The starting design is a 79-residue helical minibinder modelled against a DOT1 domain-containing protein from Myxococcota. Its third helix lies across the target's strands and an adjoining helix, while its first and fourth helices cover helical surface nearby. All structures and effects described here come from computational models, and none has been checked by experiment.

Target sequence: MQASDVFVDVGSGVGRAAALVHLLTGASAIGIEIQPALVHASRDLATRLNALRFSPVQGDAAVLTGSITMGSVFFLYCPFSGERLEKVLDGLESIARTRPIRVCCVDLPLPPRPWLTCAEPPSGNLTVYRSTLLDTGC

Starting design: MKDIESMKEFVKKIKKVATNPEIKKLAEEMLEILEEFEDDDDYDKKEESIFRIFLRMLVILRPNPEEFKKIIEAYEKNQ

Here is the predicted structure of the unmutated complex.
Amino acid sequence: MQASDVFVDVGSGVGRAAALVHLLTGASAIGIEIQPALVHASRDLATRLNALRFSPVQGDAAVLTGSITMGSVFFLYCPFSGERLEKVLDGLESIARTRPIRVCCVDLPLPPRPWLTCAEPPSGNLTVYRSTLLDTGC
Amino acid sequence: MKDIESMKEFVKKIKKVATNPEIKKLAEEMLEILEEFEDDDDYDKKEESIFRIFLRMLVILRPNPEEFKKIIEAYEKNQ
């Protein structure tokens, strides 16, 4: 992951993962979190670290994820399932049509999507997917 | 990656303050790649390898808020 990448933590909680990625790589980091108290804690963390490119965003990931069109690496730590997961994946598909993305899933088996390919075998509870151009051929 | 030397320094801090042996091992693996990084033009492949190792650290750190706290405090003391 390069400093020009944008890391998106979908369901970011208090912002630990996004903060560490930003500190490690210099990449911009965005955290999507619906609970106001967790967003507040995440903003306090960003201030504490003077992390200018770590941005907590309050909202429902099922609604917001597709709007993060500059995102290049998406981190999905479940408990998403059912309709909410499908909406998140639909949003990610729209982004993948405009740029290559990676989708990092923890404890989250994804339904098959033609635009997602496993990059490597799963490692424990972590699976990393890469987007492909939508390929309807075959 | 922003800066190889800054990343090395941060990973060394993680290795130093972490108490979980798997995190220490992953930190060492990252340092080995980062040391070779300066002498090799296979930049994109090595950068991806480092990031995947770091993702495995995040998985381990998720149930361990005290480990995360130690890492952040170590970062703050050296800034």

Each trial makes replacements in the parent sequence, the best binder so far. Target residues are always labelled as such; all others belong to the binder.

Trial 1 combines Phe10Tyr and Leu55Lys and is predicted to be deleterious. In helix 1, Tyr10 gives up target Leu20 and reaches target Thr25 and Gly26. In helix 3, Lys55 leaves target Phe75 and Cys104, and the whole binder shifts. A charge probably suits this nonpolar strand surface poorly.

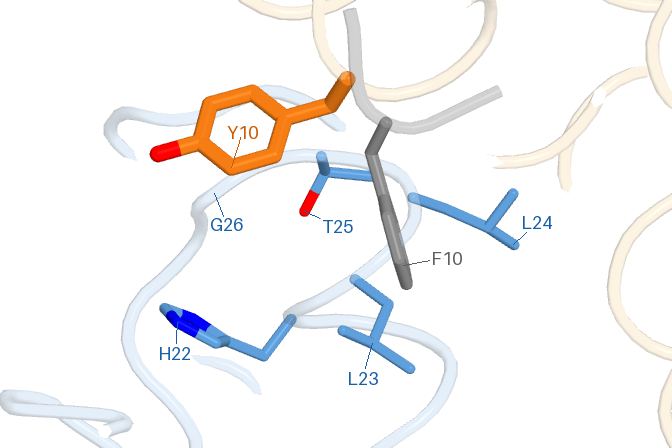
Phe10Tyr near target Leu23 to Gly26, with the old binder laid onto the new pose (old side chain gray, new orange, target blue). These views use one predicted model apiece and draw its polar contacts as dashes; the description keeps to bonds found in a majority of the models.

Trial 2, with Lys2Asn, Leu55Ile and Pro63Glu, is predicted to be beneficial. Ile55 preserves the nonpolar contact with target Phe75, Cys104 and Leu126. Asn2, in the N-terminal loop, hydrogen-bonds to the backbone of target Gly26, and Glu63 hydrogen-bonds to target Tyr77, where proline had no stable partner. Any of these may contribute, and all enter the parent sequence.

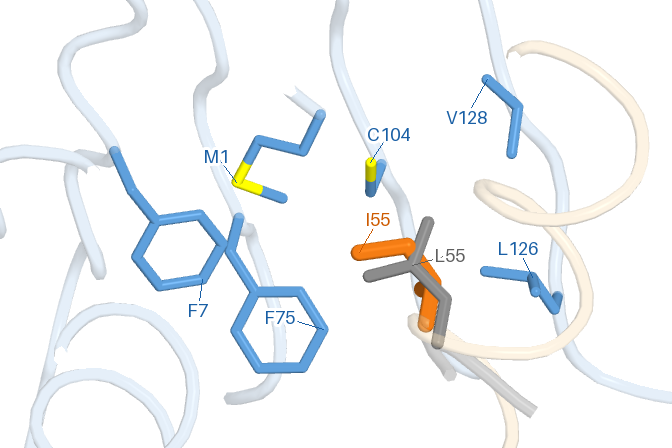
Leu55Ile beside target Phe75, Cys104 and Leu126.

In trial 3, Arg62Lys, Glu63Phe and Glu76Gln have a deleterious predicted effect. Lys62 lacks arginine's salt bridge to target Asp9 and its hydrogen bond to the backbone of target Gly11, so positive charge alone seems insufficient. Phe63 touches target Tyr77 without hydrogen bonding, and Gln76 in helix 4 loses the salt bridge to target Arg48.

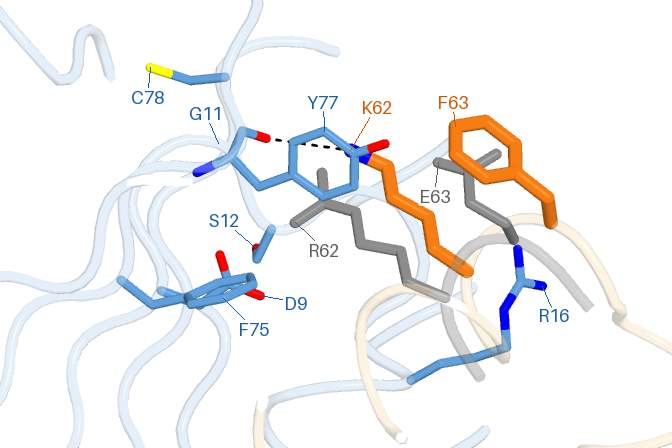
Arg62Lys and Glu63Phe near target Asp9, Gly11, Arg16 and Tyr77.

Trial 4 pairs Phe51Ile with Glu63Ser, and the prediction is strongly deleterious. The Phe51 ring in helix 3 spans target Val73, Cys104 and Val128, all of which the smaller isoleucine misses. Ser63 also lets go of target Tyr77.

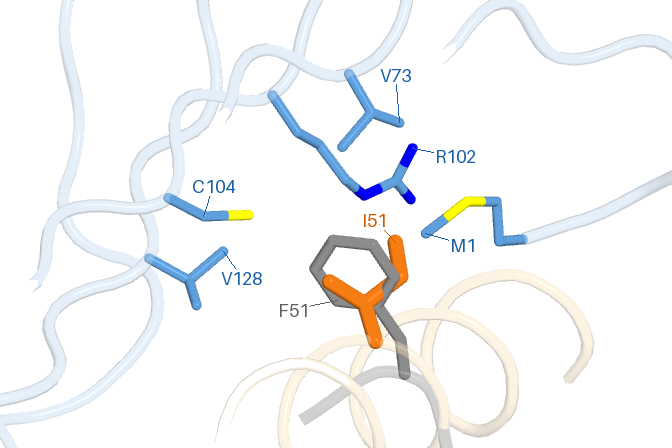
Phe51Ile beside target Val73, Arg102, Cys104 and Val128.

Phe10Met and Phe51Ile, in trial 5, are predicted to be strongly deleterious. Met10 loses target Leu20, and Ile51 retains only target Arg102. Isoleucine has now left the same patch uncovered with different accompanying replacements, which suggests that the broad ring matters.

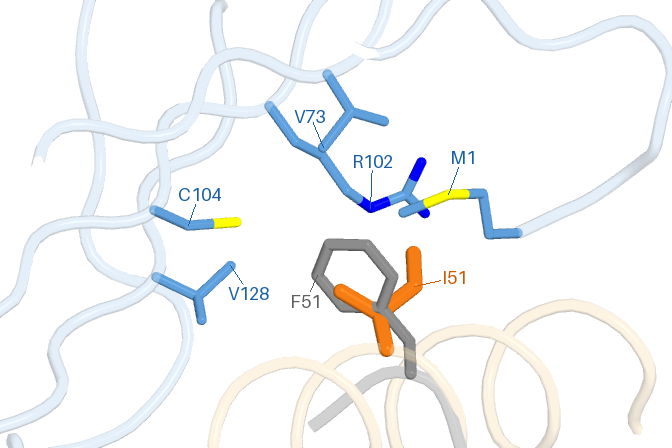
Phe51Ile with target Met1, Val73, Arg102, Cys104 and Val128.

Trial 6 introduces Glu48Asp and Arg52Asn, with a neutral predicted result. In helix 3, Asp48 still forms salt bridges with target Arg102 and Arg130, while Asn52 trades a salt bridge with target Glu120 for a hydrogen bond. Shorter side chains seem acceptable while these polar pairings survive. The parent sequence is unchanged.

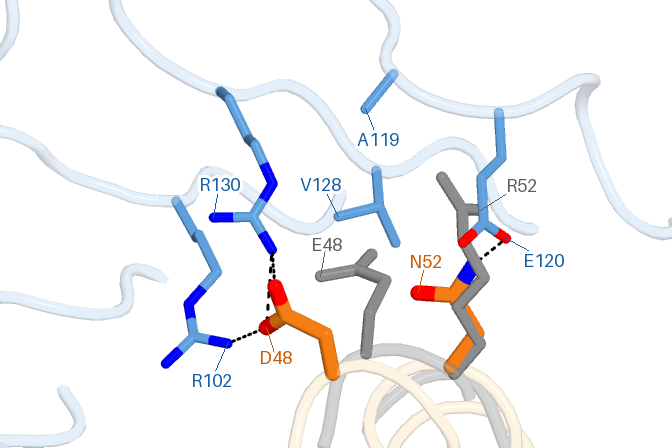
Glu48Asp and Arg52Asn near target Arg102, Glu120 and Arg130.

For trial 7, Met7Ser, Glu48Ser and Glu73Val are predicted to be highly deleterious. Uncharged Ser48 abandons the salt bridges that aspartate preserved, a plausible cause. Ser7 in helix 1 also exchanges packing against target Leu24 for a hydrogen bond to its backbone. Position 73 only grazes the target with either side chain.

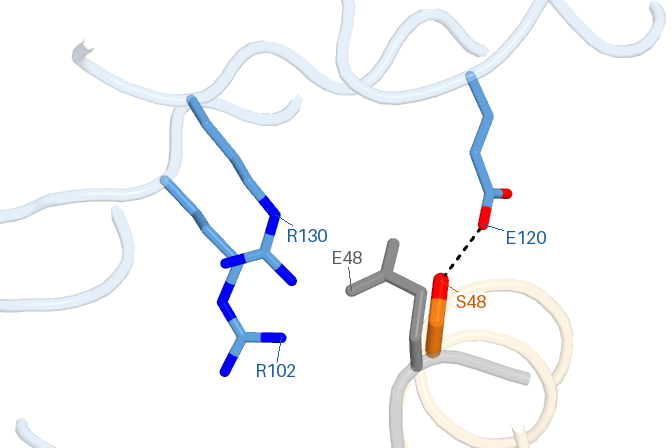
Glu48Ser near target Arg102, Glu120 and Arg130.

Trial 8 makes Val59Met and Glu73Lys, which are predicted to be deleterious. Met59 in helix 3 keeps target Tyr77 and Val106 but loses target Phe75, and nearby Phe54 and Leu58 shed contacts too. The longer side chain may disturb how the helix sits. Lys73 finds no lasting partner.

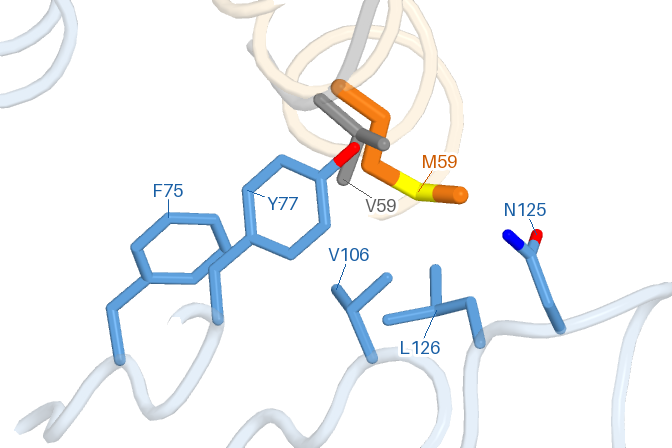
Val59Met beside target Phe75, Tyr77 and Val106.

In trial 9, the prediction for Tyr43Phe, Arg52Ala and Ile72Gln is strongly deleterious. Unlike asparagine, Ala52 cannot bond to target Glu120. Gln72 brings a polar group to a leucine patch, moving from target Leu49 to target Leu45. These changes seem likelier causes than Phe43, which gains packing against target Gln2.

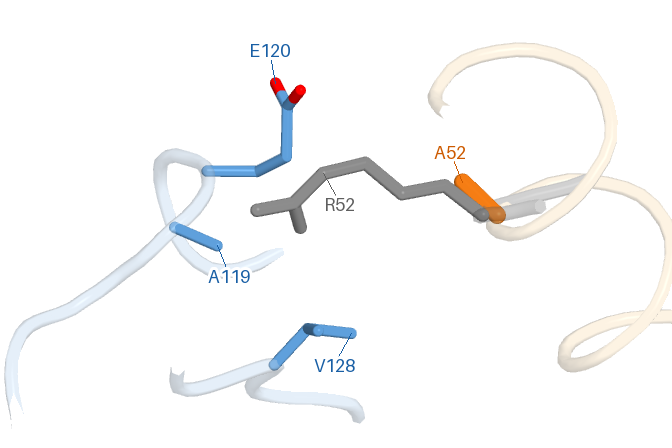
Arg52Ala near target Glu120 and Val128.

Trial 10 joins Phe54Trp, Leu61Pro and Phe68Leu and is predicted to be highly deleterious. Bulkier Trp54 trades target Met1 and Val21 for target Leu20. Pro61 has no stable contact and may distort helix 3, since proline lacks a backbone amide hydrogen. Leu68 in helix 4 no longer reaches target Leu45.

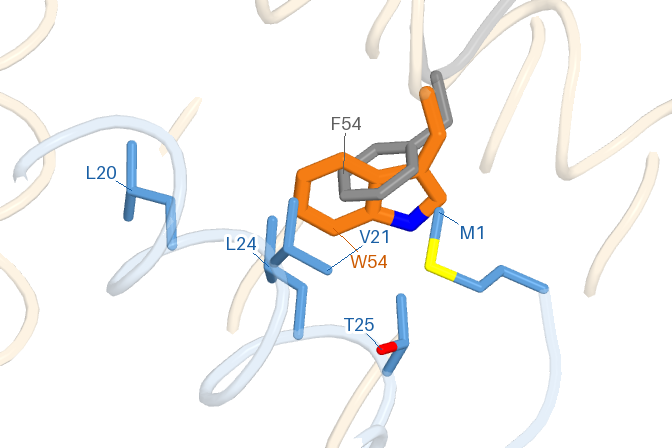
Phe54Trp among target Met1, Leu20, Val21, Leu24 and Thr25.

Glu47Gln and Ile55Thr, in trial 11, are predicted to be neutral and are not retained. Gln47 in helix 3 loses a salt bridge to target Arg102 but also removes a negative charge near target Asp5, and these effects may cancel. Thr55, branched like isoleucine, keeps target Phe75 and Leu126 while losing target Cys104.

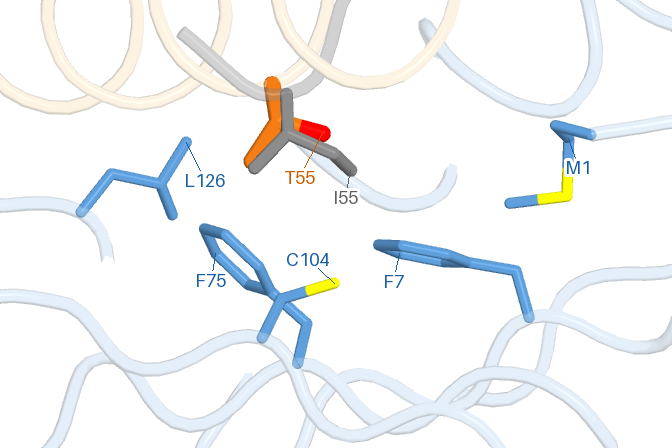
Ile55Thr beside target Phe75, Cys104 and Leu126.

Trial 12 applies Asn2Leu and Glu47Asp, with a strongly deleterious predicted outcome. Leu2 rests against target Thr25 without asparagine's hydrogen bond to the target backbone. Asp47 loses the salt bridge to target Arg102, but so did glutamine in a neutral trial, so that loss alone is an unlikely explanation.

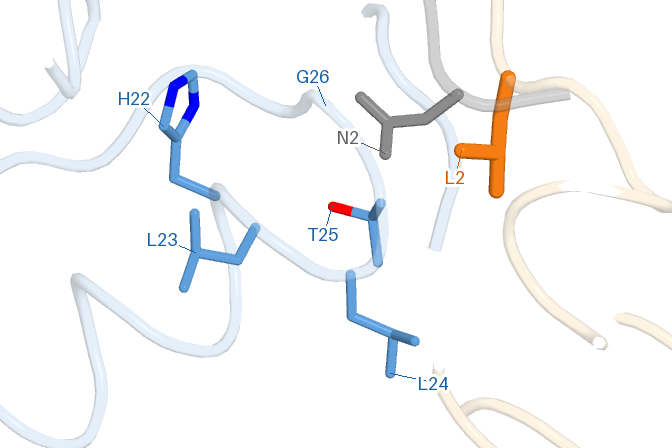
Asn2Leu near target Thr25 and Gly26.

In trial 13, Leu61Val and Glu76Leu are predicted to be beneficial. Val61 settles against target Leu20, which leucine only brushed. Leu76 gives up the salt bridge to target Arg48 but still packs against that residue and target Leu49, suggesting that nonpolar contact can serve instead. Phe68 additionally reaches target Ala19. Both replacements join the parent sequence.

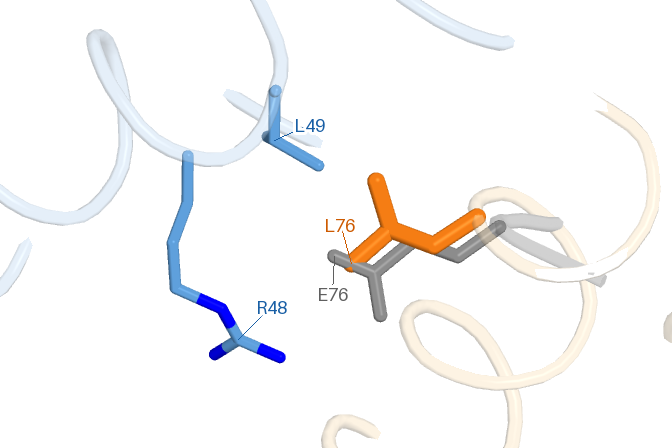
Glu76Leu beside target Arg48 and Leu49.

Trial 14 combines Ile14Val and Leu58Phe, and the predicted effect is strongly deleterious. Val14 loses a faint contact with target Leu20, and Met7 in the same helix leaves target Leu24 and Thr25. In helix 3, Phe58 meets target Phe7, Leu20 and Val21 just as leucine did. Crowding is possible, but the contacts do not establish it.

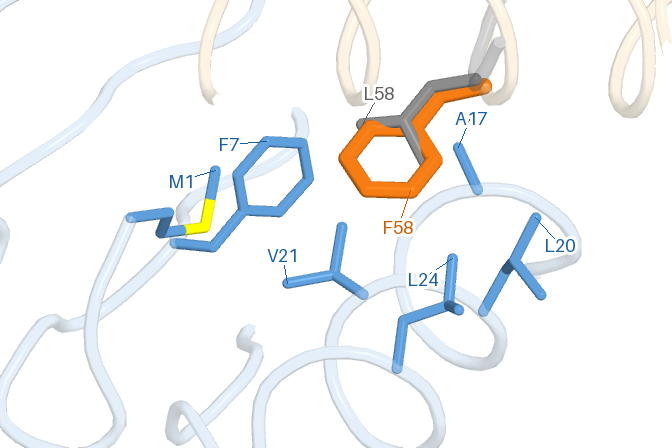
Leu58Phe among target Phe7, Leu20 and Val21.

For trial 15, Asn2Leu, Glu48Ser and Leu58Phe are predicted to be deleterious. Leu2 forfeits hydrogen bonds to the target backbone, Ser48 again loses its salt bridges, and Phe58 adds target Leu24. Each appeared earlier in a trial with a larger setback, so an outcome cannot simply be assigned to one replacement.

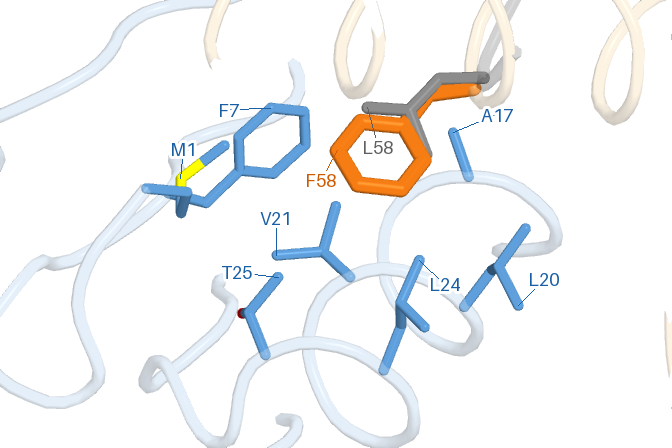
Leu58Phe with target Phe7, Leu20, Val21 and Leu24.

Trial 16 pairs Met1Phe with Phe68Thr, and the prediction is highly deleterious. Phe1 gives the free N-terminus a contact with target Leu24, but Thr68 loses target Ala19 and Leu45. As with leucine here, a smaller side chain appears unable to reach from target Arg16 to target Leu45.

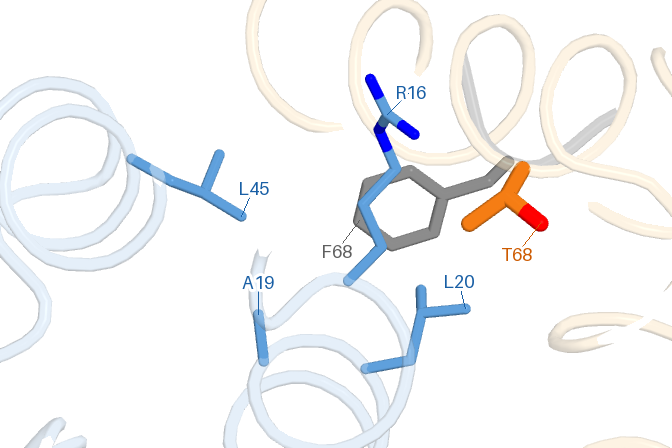
Phe68Thr near target Arg16, Ala19 and Leu45.

Tyr43Lys and Val61Ile, in trial 17, have a deleterious predicted effect. In helix 3, Lys43 loses tyrosine's hydrogen bond to the backbone of target Met1 and gains nothing in return. Ile61 still touches target Leu20, but Phe68 loses target Ala19, perhaps because of the added bulk nearby.

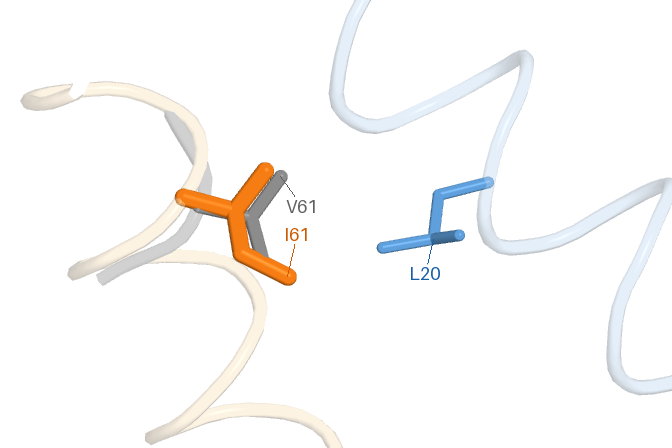
Val61Ile beside target Leu20.

Trial 18 makes Tyr43Phe and Phe54Leu, which are predicted to be beneficial. Phe43 exchanges the hydrogen bond to target Met1 for packing against target Gln2. Leu54 keeps only target Met1, yet Ile14 now reaches target Leu24 and Val61 engages target Arg16. A smaller residue at 54 may let its neighbours sit closer, consistent with the tryptophan result. Both replacements are kept.

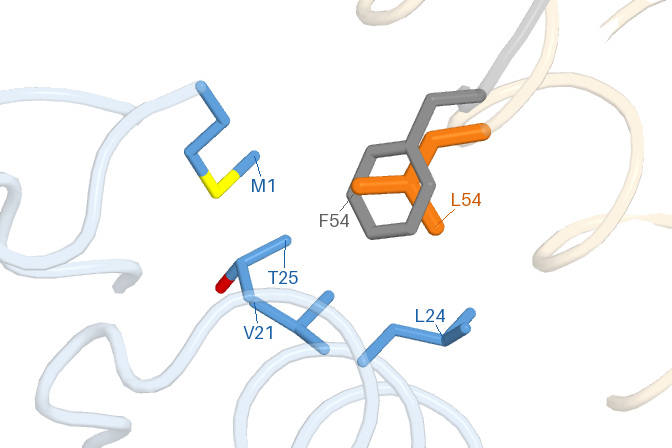
Phe54Leu near target Met1, Val21, Leu24 and Thr25.

The best design overall comes from trial 18 and carries Lys2Asn, Tyr43Phe, Phe54Leu, Leu55Ile, Leu61Val, Pro63Glu and Glu76Leu. It is predicted to be far better than the start, with a confidently modelled interface.

Final design: MNDIESMKEFVKKIKKVATNPEIKKLAEEMLEILEEFEDDDDFDKKEESIFRILIRMLVIVRENPEEFKKIIEAYLKNQ

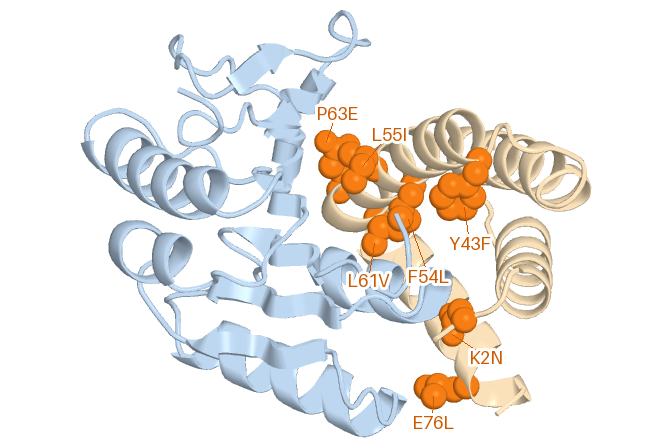
The final complex, with the target pale blue, the binder pale orange and side chains that differ from the start as orange spheres.

Because replacements were always made in groups, preferences at single positions remain inferences. The predictions favor a closely fitted nonpolar core, with aromatic rings at 51, over target Val73, Cys104 and Val128, and at 68, between target Arg16 and Leu45. They favor aliphatic side chains at 54, 55, 58, 59 and 61, with threonine tolerated at 55. Phe10 covers target Leu20, Leu23 and Leu24, while Ile72, Tyr75 and Leu76 cover target Leu49.

Around that core, the predictions favor an acid at 48 for target Arg102 and Arg130, a polar partner at 52 for target Glu120, and arginine at 62 for target Asp9 and Gly11. Glutamate at 63 suits target Tyr77, and asparagine is preferred to leucine at 2. They disfavor shrinking the rings at 51 and 68, adding bulk at 54, 58, 59 or 61, removing the charge at 48, and placing lysine at 55 or proline at 61.